Engineer: The target is a serine protease from Pseudomonadota.

Target sequence: MALDARPYPAAADWAAVVGQVMPSVVMVAVIERAKGDGSRNRAWLVPGVQTNLATELLTRYRAWQHEWAKADQEREWVTLGAGFLVGDGRTALTAAHVLAGIEGVRVKLASGEWRSARVARIDQVRDVAALLIDGEPGQPVRVAPALPRQGQAVAAIGSPKGLDFSMSAGIVSRHGQVGGLIGAAGMLQIDAPIAGGNSGGVVVNGRGEAVGLVSHSAGPFTQAVPIGRALAVAAQLEPVVP

Starting binder: MIVLLGGQSFDLDNKRQYIRAIHFMGELIAQAVEEGITDFSEEDIKEMELYRKVMEEFPEKYR

Predicted starting complex, target first:
């Protein structure tokens, strides 16, 4: 994806940007799977005849899931992250890890209205998930046509702890790979601080255009999935905007 | 104890976060296998070995 060559505003009016973007931001609430003890059958702890570490772990994980799903469940809605509306306003993007181990999902629009949602796609490698939102379309974000340059002003907008929307401003510190399994290649590193519960929120430029999806903190920095990669998850057959 | 799995932080002294770590990394590996990824880096192998330990210690910690 090419770097943004457009003239950048001398200073961002973040108050105006928040007003433009907030209607597109959602809170993501989930029902977590039960915290029961699982089954006394612990066969998943004993490796089978696997000669490949990834296959061994997958086999054990699937056996774990099966036993976990049988446990009695204590069910409660918990607001664990943020998201934002894209496309026609019927799809929200969030971080895949927000949805880890859940049974159900719903979103709260900026209006305060709760909407039923379903998971349309989860991409664990990119840490992106797409949710389909029931009801009337919301306001999608405007999307930046290119990657922000190092040093360009950006802000993260999310809903930490699920109560209030918040914004943190900073700059693109660098483009780079964050280490870890199966390389989340091409993250945006920004120096805007985030709290837990901001995962899945939107990163915007000074024009109020989405440039990324908040994934996680790495020390003093926030790592975000570039918006083009996040959108590719939502629209699997459509080309990624360069 | 805070662990990093797949670039995400999980506090394993919190049962909810432990369970989420198991699910997140498990689905990450599942996606890698489904996509036919076989060329794991030394760092990837270390994370997968950490994950094995995380899964094995869960019953001891949260019986």
């Amino acid at each position: 994806m090419a770097l943004d060559a457009r003239p950048y505003p001398a200073a961002a009016d973040w108050a105006a940007v928040v007003g433009q973007v907030m209607p597109s931001v959602v809170m993501v609430a989930v029902i977590e799977r039960a915290k029961g003890d699982g089954s006394r059958n612990r066969a998943w702890l004993v490796p089978g005849v696997q000669t490949n570490l990834a296959t061994e772990l997958l086999t054990r994980y699937r056996a774990w899931q099966h036993e976990w799903a049988k446990a009695d469940q204590e069910r409660e809605w918990v607001t664990l992250g943020a998201g934002f509306l894209v496309g026609d306003g019927r799809t929200a993007l969030t971080a895949a890890h927000v949805l880890a181990g859940i049974e159900g999902v719903r979103v709260k629009l900026a209006s305060g209205e709760w909407r039923s949602a379903r998971v349309a796609r989860i991409d664990q490698v990119r840490d992106v998930a797409a949710l389909l939102i029931d009801g009337e379309p919301g306001q999608p974000v405007r999307v930046a046509p290119a990657l922000p340059r190092q040093g360009q002003a950006v802000a993260a907008i999310g809903s930490p702890k699920g109560l209030d929307f918040s914004m943190s401003a900073g700059i693109v510190s660098r483009h780079g790979q964050v280490g870890g399994l199966i390389g989340a290649a091409g993250m945006l590193q920004i120096d805007a601080p985030i709290a837990g519960g901001n995962s899945g929120g939107v990163v915007v430029n000074g024009r109020g255009e989405a440039v990324g999806l908040v994934s996680h903190s790495a020390g003093p920095f926030t790592q975000a999935v570039p918006i083009g990669r996040a959108l590719a998850v939502a629209a699997q057959l459509e080309p990624v905007v360069p | 104890m805070i662990v990093l799995l797949g670039g995400q932080s999980f506090d394993l002294d919190n049962k909810r976060q432990y369970i989420r770590a198991i699910h997140f990394m498990g689905e990450l590996i599942a996606q890698a296998v489904e996509e036919g990824i076989t060329d794991f880096s030394e760092e990837d192998i270390k994370e997968m070995e950490l994950y094995r330990k995380v899964m094995e210690e869960f019953p001891e910690k949260y019986r």

Analyst: All structures and binding effects here are computed predictions, not measurements.

Engineer: The first step is Y51F, in the binder's second helix, where Tyr51 rests against target Leu57. What happens?

Analyst: It ranks better and becomes the template. Phe51 keeps that contact, so the site may prefer a purely nonpolar ring, though contacts also shift elsewhere.

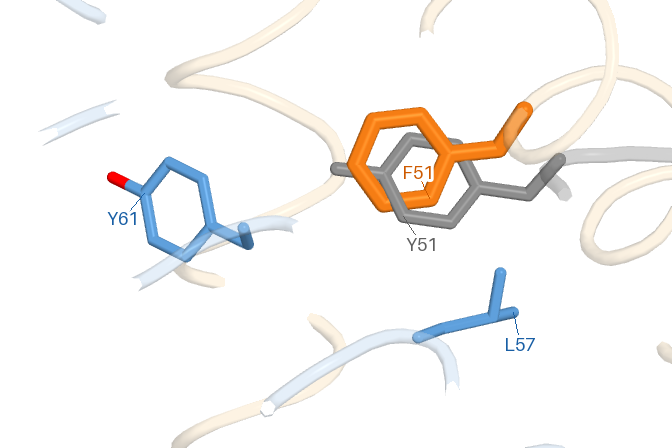
Y51F beside target Leu57 and Tyr61, with the old side chain gray, the new one orange and target residues blue. Only one of the repeated predictions is pictured each time, with dashes for its possible hydrogen bonds; the text follows the consensus of the predictions, so the two can differ.

Engineer: In the first helix, Arg20 forms a salt bridge with target Glu32 and touches Leu80 and Ala100. How does R20V fare?

Analyst: It ranks far worse, and the binder cannot be placed reliably. Valine probably lacks both the reach and the charge needed here.

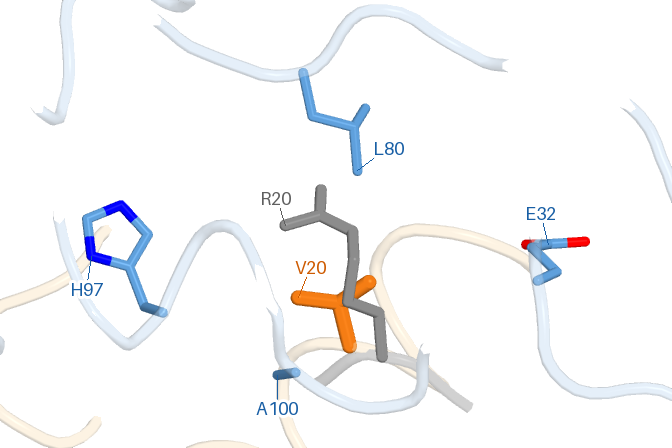
R20V with target Glu32, Leu80, His97 and Ala100.

Engineer: What about G6S? This loop glycine shares a backbone hydrogen bond with target Gly180.

Analyst: The mutation ranks worse, leaving the binding mode uncertain. The loop may need a backbone shape that glycine adopts more easily.

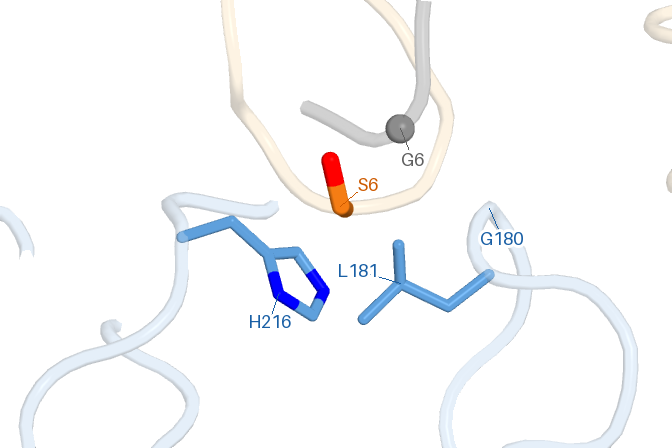
G6S overlaid on the template's pose, near target Gly180, Leu181 and His216.

Engineer: Ala32, in the first helix, only grazes target Val125 and Ile182. What does A32L do?

Analyst: This ranks better and is carried forward. Leu32 nestles against target Val125 and Leu181, apparently filling hydrophobic space that alanine leaves open.

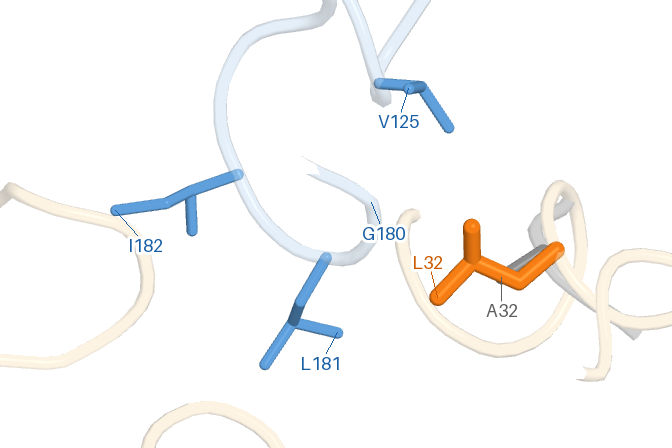
A32L among target Val125, Leu181 and Ile182.

Engineer: On the same helix, Arg16 pairs with target Glu32 and touches Val78. And R16E?

Analyst: It ranks far worse, with no dependable model of the complex. Reversing the charge likely turns attraction to that glutamate into repulsion.

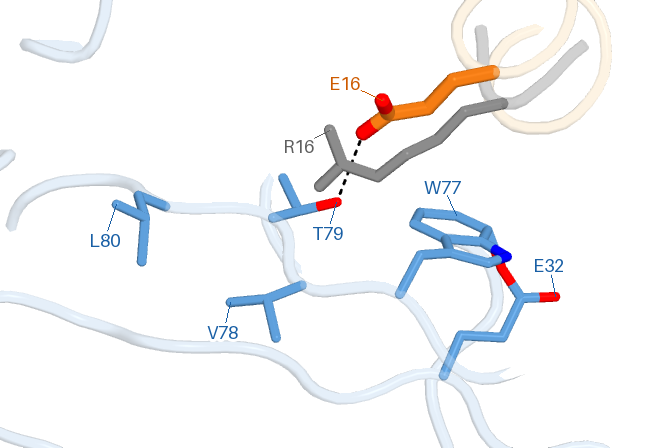
R16E with target Glu32, Val78 and Leu80.

Engineer: Arg52, in the second helix, bridges to target Glu56 and touches Leu57, near the target's like-charged Arg60. How does R52L compare?

Analyst: It ranks worse. Leu52 lies against target Leu57 and Arg60, but losing the salt bridge seems to outweigh any relief from repulsion.

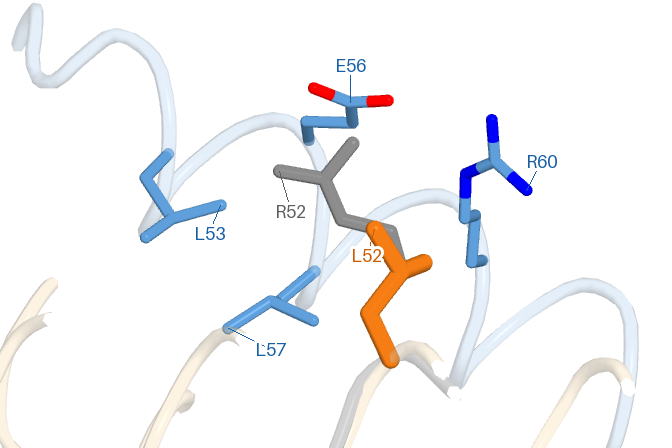
R52L facing target Glu56, Leu57 and Arg60.

Engineer: His23, in the first helix, hydrogen-bonds to target Tyr61 and contacts Trp64, Ala100 and Gly101. What comes of H23D?

Analyst: The design ranks worse. Asp23 keeps the hydrogen bond and gains salt bridges to target Arg33 and Arg40, but loses contact with Trp64 and Ala100. The ring's packing may be worth more than the new charge pairs.

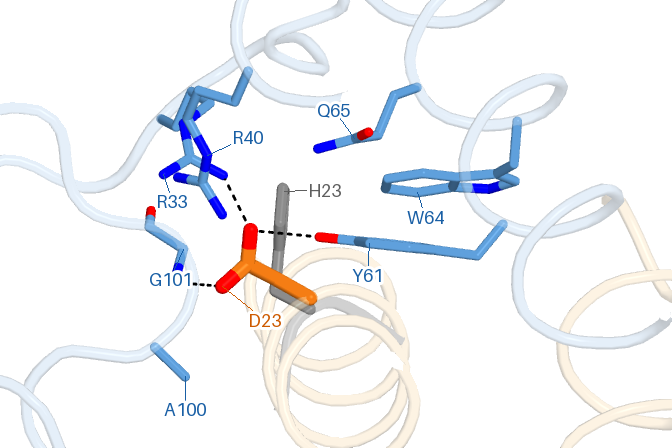
H23D amid target Arg33, Arg40, Tyr61 and Trp64.

Engineer: The template's Phe51 leans on target Leu57. What about F51V?

Analyst: Valine ranks worse, so phenylalanine stays. Val51 still touches that leucine, and the contacts alone don't explain the drop. A side chain both large and nonpolar may suit best.

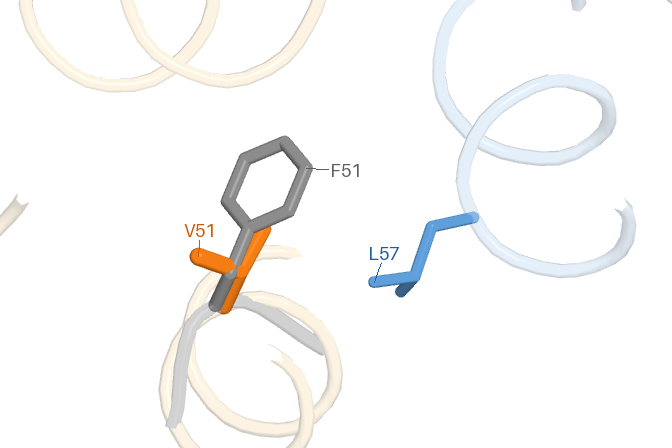
F51V next to target Leu57.

Engineer: Gly26, in the first helix, scarcely reaches target Leu58 and Tyr61. Where does G26Y land?

Analyst: It ranks far better and joins the template. Tyr26 packs against both residues and hydrogen-bonds to the backbone of target Arg42. The ring plausibly fills a gap while the hydroxyl anchors its tip.

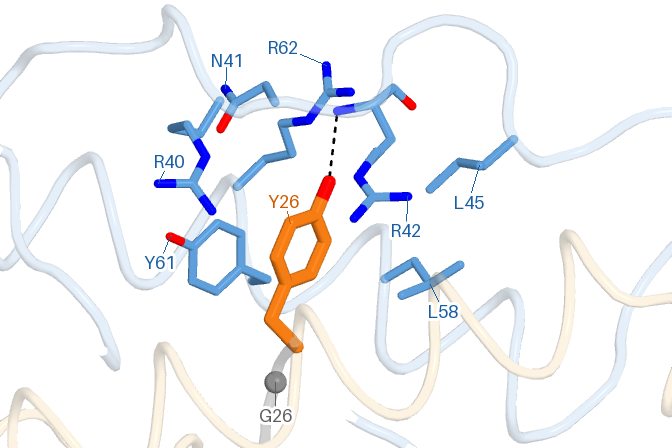
G26Y with target Arg42, Leu58 and Tyr61.

Engineer: Further along that helix, Gln31 hydrogen-bonds to target Asp123 and the Gln124 backbone, and touches Val125. How does Q31H do?

Analyst: That step ranks far worse and yields no trustworthy placement. A rigid ring probably cannot reproduce the hydrogen bonds of glutamine's amide.

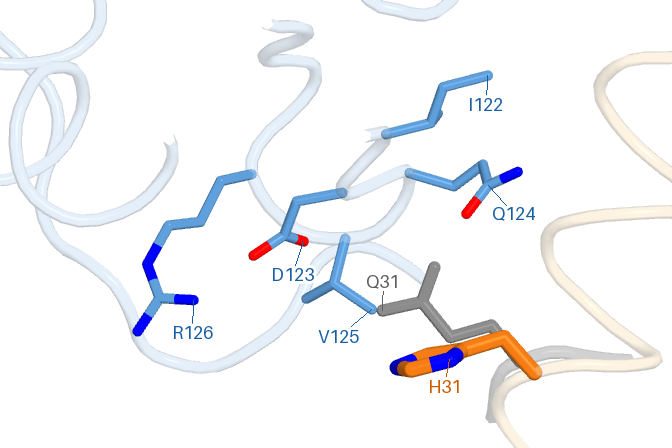
Q31H beside target Asp123, Gln124 and Val125.

Engineer: And Y26W? Binder Tyr26 contacts target Leu58 and Tyr61 and bonds to the Arg42 backbone.

Analyst: Tryptophan ranks far worse, and where the binder sits becomes unclear. It may be too bulky, and it lacks tyrosine's hydroxyl.

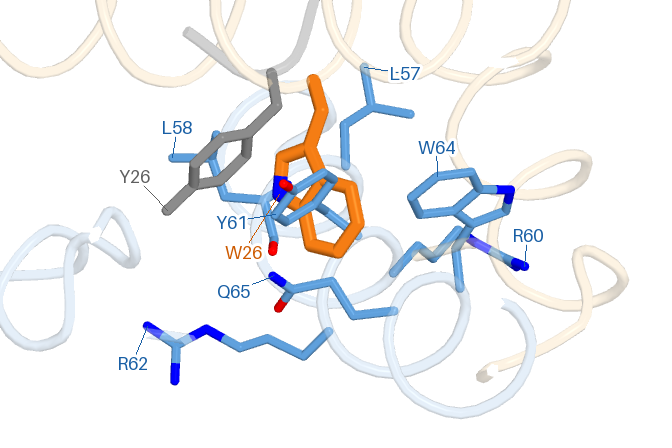
Y26W overlaid on the template's pose, near target Leu58 and Tyr61.

Engineer: Lys15, early in the first helix, hydrogen-bonds to the backbone of target Asp72. What follows from K15N?

Analyst: It ranks far worse. Asn15 finds no lasting partner, presumably because it is too short, and binder Tyr26 also loses its hydrogen bond.

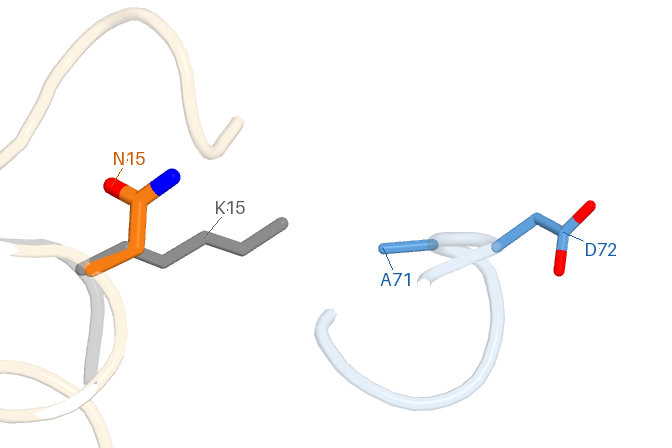
K15N near target Ala71 and Asp72.

Engineer: Binder Phe58, in the loop after the second helix, sits against target Trp64, Glu67, Trp68 and Ala71. What does F58I give?

Analyst: A design that ranks far worse. Ile58 holds no stable contact with the target, suggesting that this tryptophan-lined surface needs a broad aromatic ring.

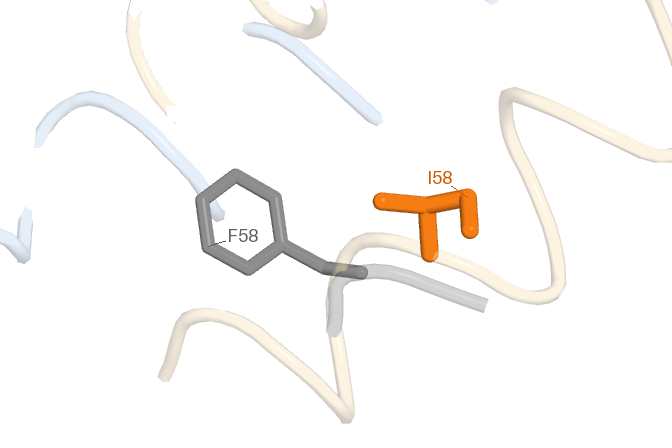
F58I with the old binder overlaid on the new pose and no target residue close enough to draw.

Engineer: The template's Leu32 touches target Val125 and Leu181. How about L32F?

Analyst: This mutation ranks far worse. Phe32 retains only the Leu181 contact, and binder Tyr18 parts from target Trp64. The space seems sized for leucine, with a ring perhaps displacing the helix.

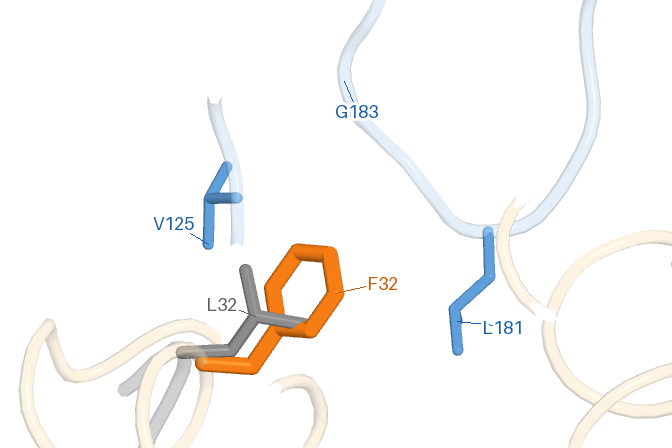
L32F with target Val125, Leu181 and Gly183.

Engineer: The binder's own Glu56, in the second helix, just brushes target Arg60. What happens with E56R?

Analyst: It ranks far worse. Arg56 makes no persistent contact. Losing so faint a touch hardly explains the drop, though repulsion from target Arg60 could contribute.

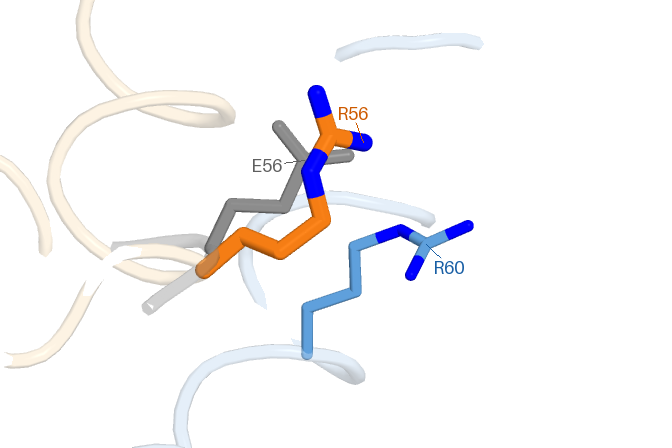
E56R near target Arg60.

Engineer: What about Q31K, at the binder glutamine that bonds to target Asp123 and the Gln124 backbone?

Analyst: Lysine ranks far worse. It only skims target Ile122, Gln124 and Val125, forming no salt bridge with Asp123. As with histidine, the missing amide is the likely cause.

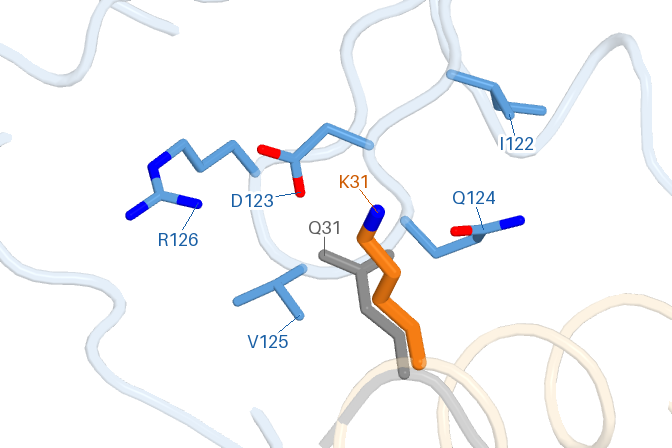
Q31K with target Ile122, Asp123, Gln124 and Val125.

Engineer: Which design comes out best overall?

Analyst: The template carrying G26Y/A32L/Y51F. It ranks far better than the start, and its interface is predicted with confidence.

Final binder: MIVLLGGQSFDLDNKRQYIRAIHFMYELIAQLVEEGITDFSEEDIKEMELFRKVMEEFPEKYR

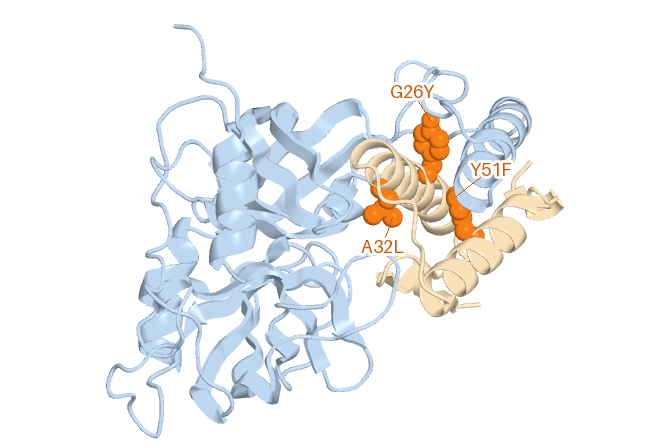
The final complex, with the target pale blue, the binder pale orange and the G26Y/A32L/Y51F side chains as orange spheres.

Engineer: So what does this target want from a binder?

Analyst: The predictions favor closely fitted hydrophobic side chains on two surfaces. Along the target helix bearing Leu57, Leu58, Tyr61, Trp64 and Trp68, they favor rings: binder His23, Tyr26, Phe51 and Phe58. Against target Val125 and Leu181, they favor a medium aliphatic residue, binder Leu32.

Around that packing, the preferred binder residues are Gln31 for its amide, Arg16, Arg20 and Arg52 for long, positive side chains, Lys15 for its reach to the target backbone, and Gly6 in the loop.

They disfavor oversizing, as with tryptophan at binder position 26 or phenylalanine at 32, and trading rings for branched side chains at 51 or 58. Charge reversals at 16 and 56 are also predicted to be costly, and new salt bridges at 23 do not appear to repay the loss of its ring.